The surface that this binder covers on PhoE, a broad specificity phosphatase from Actinomycetes, is mostly helical, with leucine, tryptophan and alanine side chains set among charged ones. The binder, a 63-residue miniprotein, meets it mainly through its second and third helices. Every structure and outcome here is a prediction, and none rests on a binding measurement.

Target sequence: MTAQVTLVTPATSWEAPSAVLGADGPLDEAGRKAAGEAGAPRADRTWCGPEVRCRETAEALGVPGTAVAELAGWDLGEWRGRTRADLAAECPGDLEAWLTDPDAAPHGGESLTGLLARTGRWLDTVPAGHTVAVTDQALVRAAVVSALSLPARSFWLLDAAPLSATVLTARDGQWHLRCGSPSGDGS

Starting binder: SIFYFFEDDEDFEDSLERFFRYFRRYALYNPELWRDAIRYFLREIVKRGREDAVDRFFDLLLQ

Each design is built on, and compared with, the best one so far, called the template. Residues numbered up to 63 belong to the binder unless stated otherwise, and higher numbers belong to the target.

## Design 1: positions 34 and 39

Serine goes in place of Trp34 and lysine in place of Arg39, both in the second helix. Trp34 hydrogen-bonds to the Leu99 backbone and lies against Thr100 and Trp156, while Arg39 forms a salt bridge with Glu96.

The design underperforms badly in silico. Ser34 makes no lasting contact, and Lys39 touches Glu96 without the bridge. Either loss could be responsible.

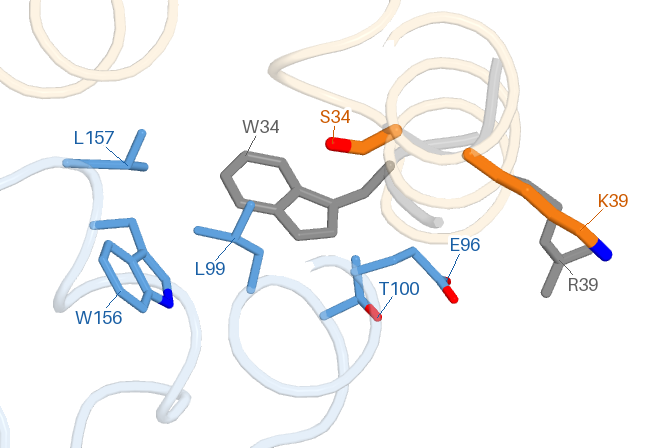
Serine in place of Trp34 and lysine in place of Arg39 near Glu96, Leu99 and Trp156, with old side chains gray, new ones orange and target residues blue. These views use one predicted model apiece and draw its polar contacts as dashes; only those that persist from model to model count as bonds in the text.

## Design 2: positions 34 and 42

Now glutamate stands in place of Trp34, with isoleucine in place of Leu42, which rests on Leu95 and Glu96.

This pair also falls far short of the template. Ile42 keeps both neighbors and adds Pro92, but Glu34 only grazes Arg153. Position 34 is the likelier culprit, since a carboxylate cannot donate a hydrogen bond to a backbone carbonyl.

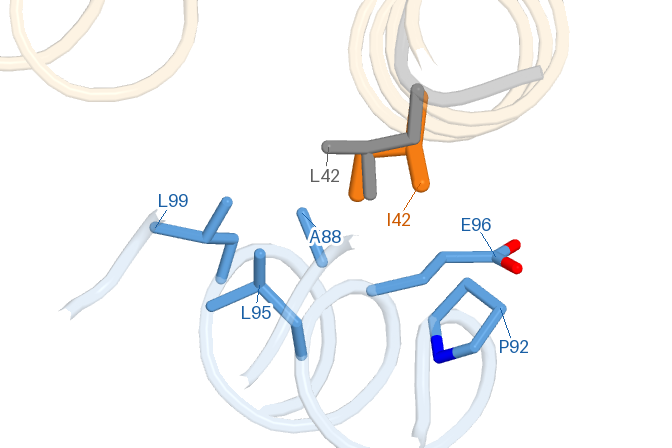
Isoleucine in place of Leu42, beside Pro92, Leu95 and Glu96.

## Design 3: positions 55 and 58

The third helix takes serine in place of Asp55, the salt-bridge partner of Arg84, and tyrosine in place of Phe58, which sits against Arg84, Trp98, Leu99 and Trp156.

The design underperforms by a wide margin. Its placement on the target is too uncertain to read contacts from.

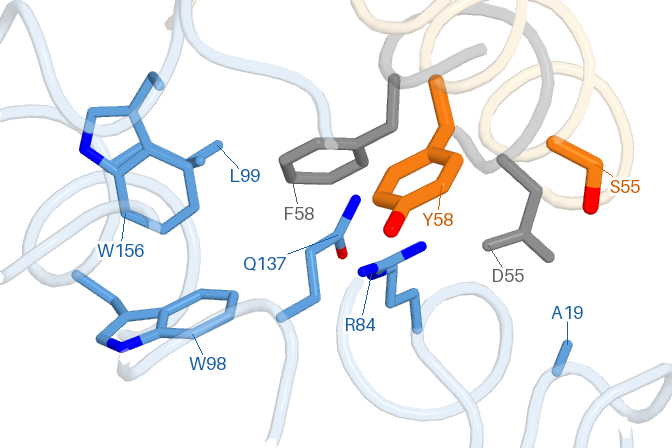
Serine in place of Asp55 and tyrosine in place of Phe58, overlaid on the template's pose near Arg84, Trp98 and Trp156.

## Design 4: position 58

Tyrosine in place of Phe58 is now the only mutation, adding one hydroxyl to that enclosed ring.

In silico, it underperforms. Tyr58 retains Arg84 and Trp98 but loses Leu99 and Trp156, suggesting that a polar tip suits this largely hydrophobic pocket poorly. The setback is smaller than in design 3, so Ser55 probably contributes there.

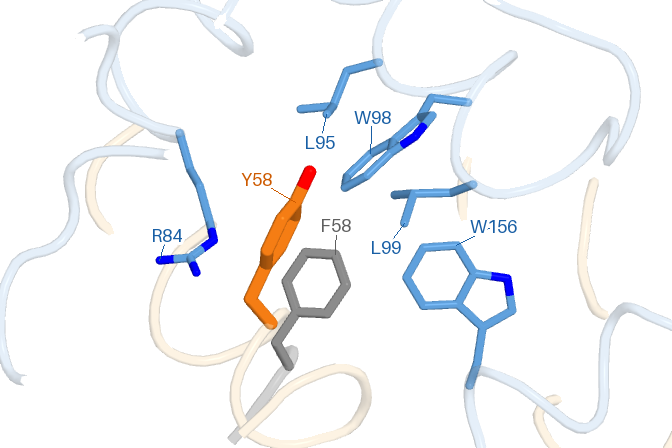
Tyrosine in place of Phe58, among Arg84, Trp98, Leu99 and Trp156.

## Design 5: positions 29 and 51

This design has histidine in place of Tyr29, a loop residue without a regular target contact, and proline in place of Glu51, which lies over Ala85, Ala88 and Ala89.

It outperforms the template in silico and replaces it. His29 brushes Arg153, and Pro51 covers Ala88 and Ala89. A compact, nonpolar ring may suit these alanines and steady the start of the third helix, though neither mutation is tested alone.

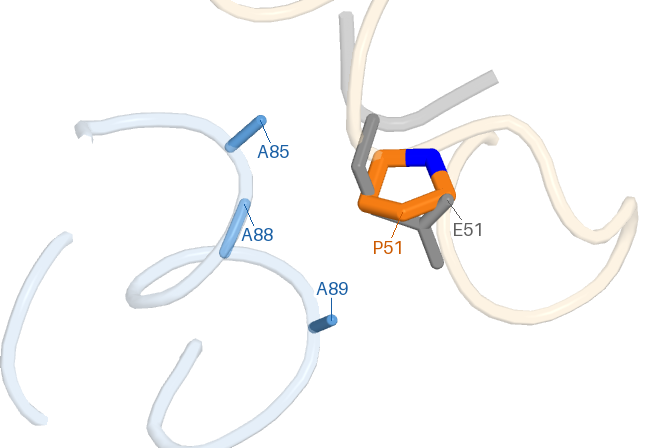
Proline in place of Glu51, facing Ala85, Ala88 and Ala89.

## Design 6: position 63

The mutation is tyrosine in place of Gln63, the final residue, which has no settled partner on the target.

The result outperforms the template, so Tyr63 is carried forward. It nestles among Trp74, Trp98, Arg141, Phe155 and Trp156, and its backbone hydrogen-bonds to Arg84. The backbones of Leu61 and Leu62 now bond to Arg141, and Phe57 reaches Leu99. The ring probably anchors the tail in this aromatic pocket.

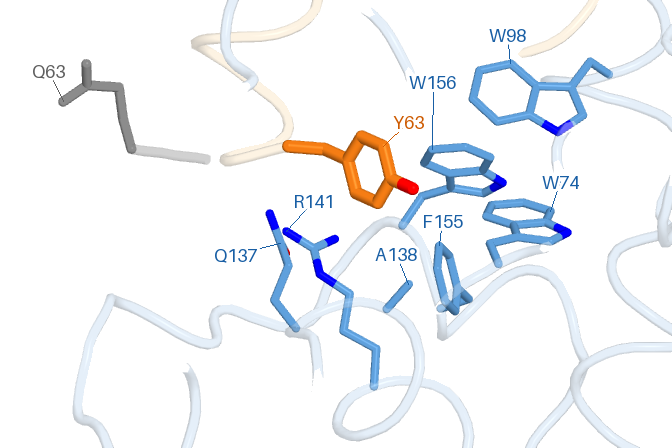
Tyrosine in place of Gln63 among Trp74, Trp98, Phe155 and Trp156, with the old binder overlaid on the new pose.

## Design 7: positions 55 and 63

Isoleucine comes in place of Asp55, now only marginally touching the target's Ala19 and Arg84, and glutamine in place of Tyr63, the occupant of the aromatic pocket.

The design underperforms heavily. Ile55 meets the target's Ala19, while Gln63 merely skims Asp159. Given design 6, the vacated pocket probably explains much of the drop.

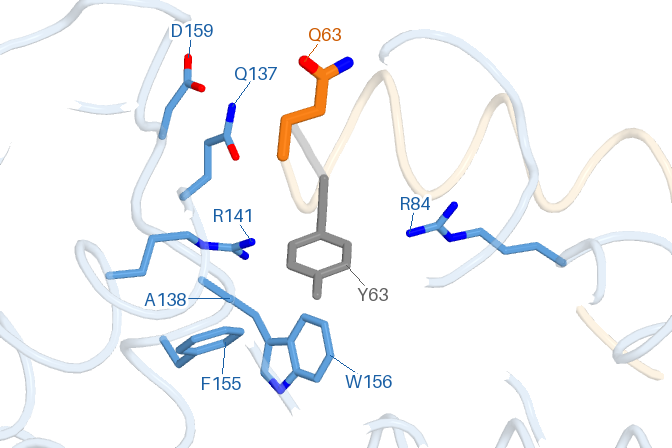
Glutamine in place of Tyr63, near Arg141, Trp156 and Asp159.

## Design 8: positions 28 and 58

Here glutamine is in place of Leu28, a loop residue that touches Leu157 and bonds to Arg153 through its backbone. Leucine is in place of Phe58, currently against Arg84, Leu95, Trp98 and Leu99.

The template far outperforms this design. Gln28 preserves both contacts, but Leu58 loses Leu95 and Trp98. The smaller side chain plausibly underfills the pocket.

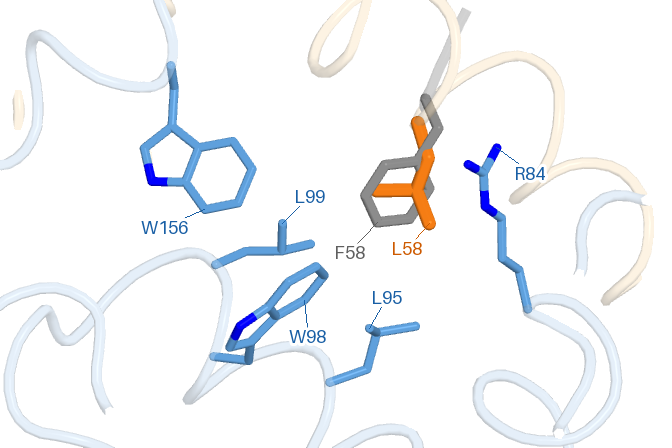
Leucine in place of Phe58, with Arg84, Leu95, Trp98 and Leu99.

## Design 9: position 54

Tryptophan goes in place of Val54, a third-helix residue resting on Arg84 and Ala88.

This single mutation underperforms severely in silico. Trp54 adds Leu95 and Leu99, but Phe57 and Phe58 both lose Leu99, and Tyr63 loses its bond to Arg84. The bulky ring seems to win its contacts by displacing its neighbors.

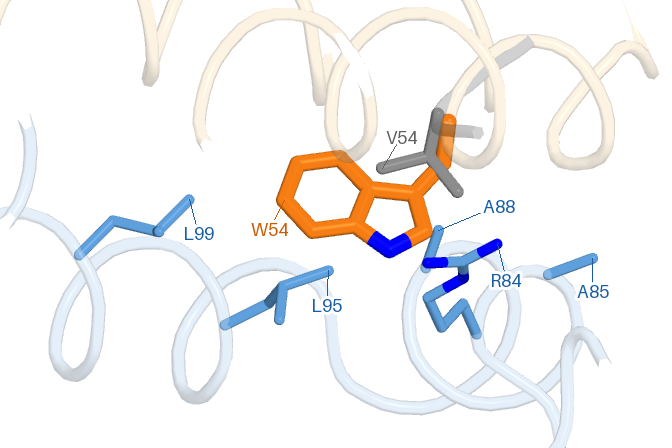
Tryptophan in place of Val54, near Arg84, Ala88, Leu95 and Leu99.

## Design 10: positions 39 and 63

The mutations are glutamate in place of Arg39, which pairs with Glu96, and leucine in place of Tyr63 in the aromatic pocket.

Together they underperform by a long way. Glu39 sets like charges side by side, and Leu63 keeps Trp98 and Trp156 but misses Trp74, Arg141 and Phe155. Both repulsion and an incompletely filled pocket may matter.

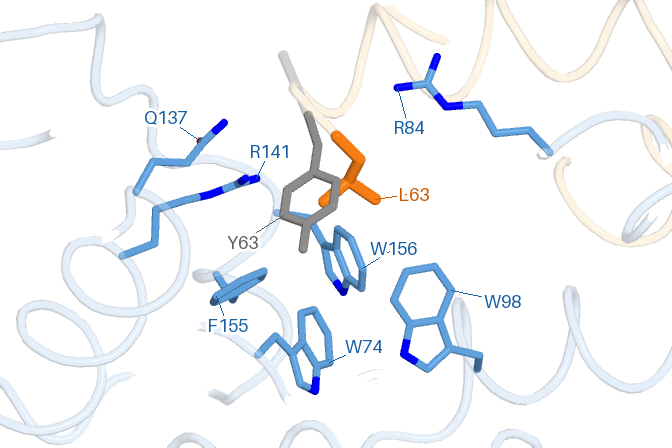
Leucine in place of Tyr63, with Trp74, Trp98, Phe155 and Trp156.

## Design 11: positions 34 and 63

Phenylalanine in place of Trp34, the hydrogen-bond donor to Leu99, accompanies glutamine in place of the pocket-filling Tyr63.

Again the design underperforms greatly. Phe34 still touches Thr100 and Trp156 but cannot donate the bond. Gln63 makes backbone hydrogen bonds to Gln137 and Ala160, apparently a poor exchange for the aromatic contacts.

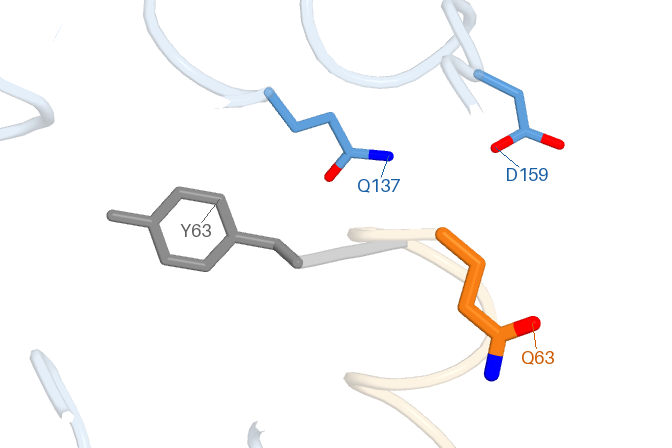
Glutamine in place of Tyr63 near Gln137 and Asp159, with the old binder overlaid on the new pose.

## Design 12: positions 34 and 54

Leucine stands in place of Trp34, which spans Leu99, Thr100 and Trp156, and isoleucine in place of Val54, next to Arg84 and Ala88.

In silico this design lands far below the template. Ile54 gains Ala85 and Leu95, but Leu34 holds on to nothing. The loss at 34 is the more obvious cause, although added bulk at 54 may also hurt.

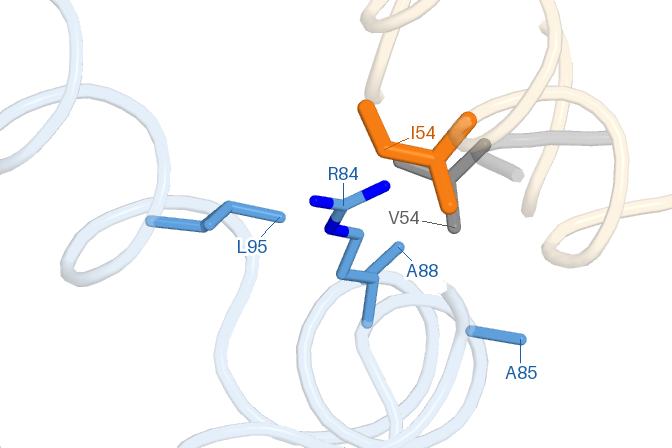
Isoleucine in place of Val54, beside Arg84, Ala85, Ala88 and Leu95.

## Design 13: positions 28 and 34

Arginine goes in place of Leu28, the neighbor of Arg153 and Leu157, and tyrosine in place of Trp34, again at the Leu99 backbone.

The design underperforms sharply. Arg28 keeps the old contacts, and Tyr34 even keeps the hydrogen bond, but both Tyr34 and Leu61 lose Trp156. The bond alone may be insufficient, or Arg28 may be unwelcome beside the positive Arg153.

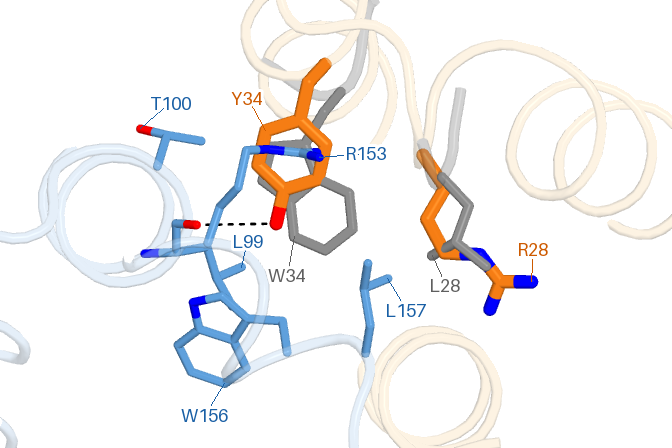
Arginine in place of Leu28 and tyrosine in place of Trp34, near Leu99, Arg153, Trp156 and Leu157.

## Design 14: positions 34 and 62

Arginine goes in place of Trp34, with its links to Leu99, Thr100 and Trp156. Serine goes in place of Leu62, which touches Asp159 and bonds to Arg141 through its backbone.

This design outperforms the template in silico, and both mutations are kept. Arg34 retains the Leu99 hydrogen bond together with the Trp156 contact, unlike the earlier replacements. Ser62 keeps Arg141 and adds a hydrogen bond to Asp159, a natural partner for a hydroxyl. Either mutation could supply the gain.

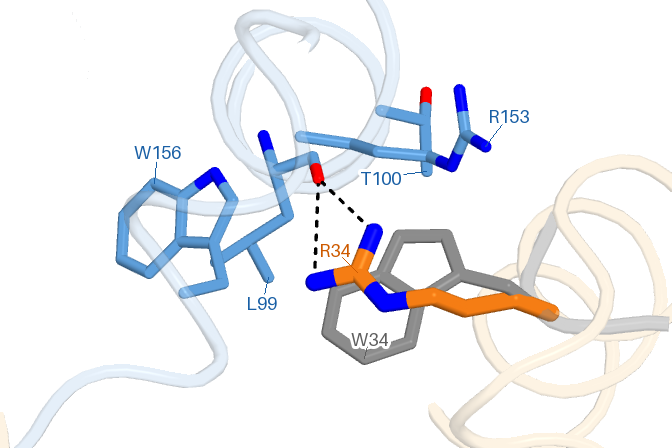
Arginine in place of Trp34, with Leu99, Thr100 and Trp156.

## Design 15: positions 58 and 63

Tyrosine in place of Phe58, beside Leu95, Trp98 and Leu99, is combined with glutamine in place of Tyr63, which now touches Gln137 as well as the aromatic cluster.

The combination underperforms drastically. No reliable binding arrangement emerges, consistent with two pockets being disturbed at once.

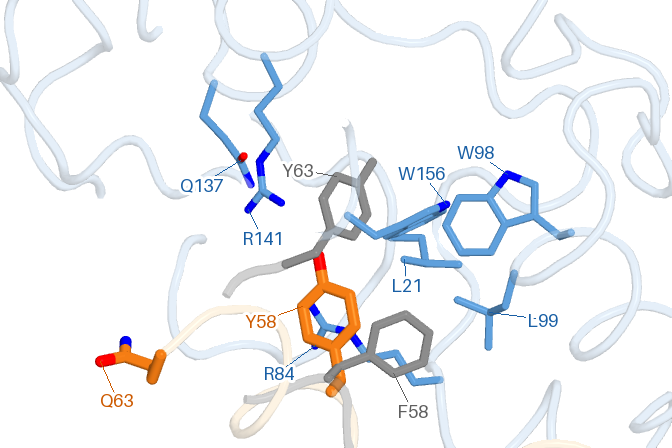
Tyrosine in place of Phe58 and glutamine in place of Tyr63, overlaid on the template's pose near Trp98, Leu99 and Trp156.

## Design 16: positions 35 and 51

Tyrosine appears in place of Arg35, which touches Thr100, and in place of Pro51, over Ala88 and Ala89.

The template outperforms this design by far. Both tyrosines keep those contacts and Tyr51 adds Ala85, while Ile38 loses Glu96, Leu42 loses Pro92 and Phe57 loses Leu99. The rings may nudge the helices out of position, but the contacts give no clear explanation.

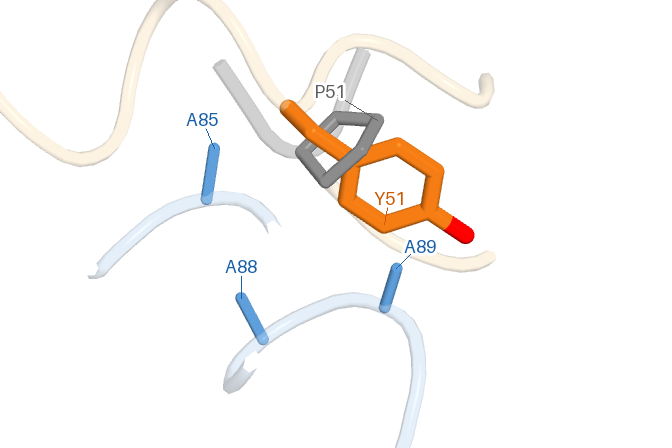
Tyrosine in place of Pro51, facing Ala85, Ala88 and Ala89.

## Design 17: position 38

Glycine goes in place of Ile38, which lies against Glu96 and Leu99 from the second helix.

In silico, it underperforms by a large margin. Gly38 has no stable contact, and Leu42 loses Pro92 and Leu95. Glycine probably leaves a cavity and loosens the helix.

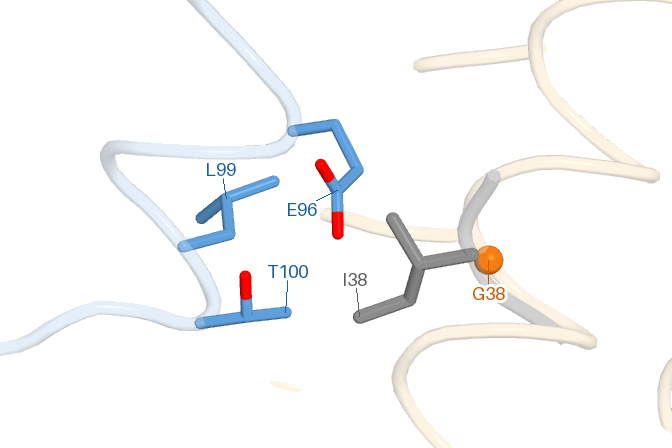
Glycine in place of Ile38, opposite Glu96, Leu99 and Thr100.

## Design 18: positions 34 and 63

Leucine is in place of Arg34, which engages Leu99 and Trp156, and valine in place of Tyr63 in the aromatic pocket.

The design underperforms steeply. Leu34 touches only Thr100. Val63 keeps Trp98, Trp156 and the Arg84 bond but loses Trp74, Gln137 and Phe155. Short aliphatic side chains seem inadequate at both sites, though their effects cannot be separated.

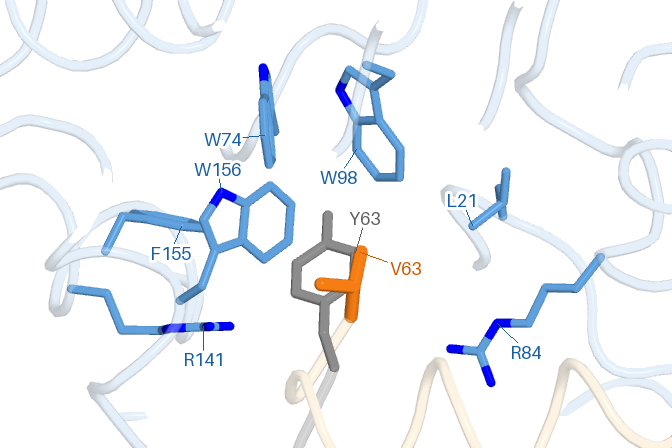
Valine in place of Tyr63, with Trp74, Trp98, Phe155 and Trp156.

## What the predictions favor

The best overall is design 14, which carries His29, Arg34, Pro51, Ser62 and Tyr63. It far outperforms the starting binder in silico, and its interface is predicted with confidence.

Final binder: SIFYFFEDDEDFEDSLERFFRYFRRYALHNPELRRDAIRYFLREIVKRGRPDAVDRFFDLLSY

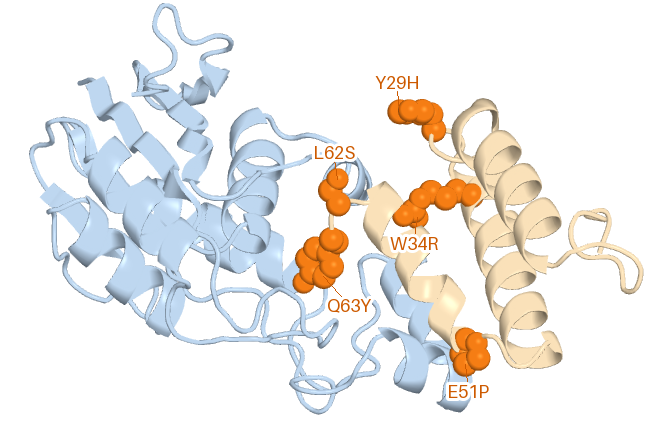
The final complex, with the target pale blue, the binder pale orange and the mutated side chains as orange spheres.

Single mutations give the firmest guidance. The predictions favor tyrosine at 63 for the pocket of Trp74, Trp98, Phe155 and Trp156, and phenylalanine at 58 against Leu95, Trp98 and Leu99. They also favor a hydrophobic side chain such as isoleucine at 38 and a modest one such as valine at 54.

Paired mutations suggest the rest. Position 34 appears to need a long hydrogen-bond donor, arginine or tryptophan, that reaches both the Leu99 backbone and Trp156. Arginine suits 39 opposite Glu96, proline suits 51 over the alanines, and serine suits 62 beside Asp159.

The changes to avoid, on these predictions, are a smaller residue at 63, a hydroxyl on the ring at 58, great bulk at 54, glycine at 38, and probably a negative charge at 39 or a side chain at 34 that cannot make both of its contacts.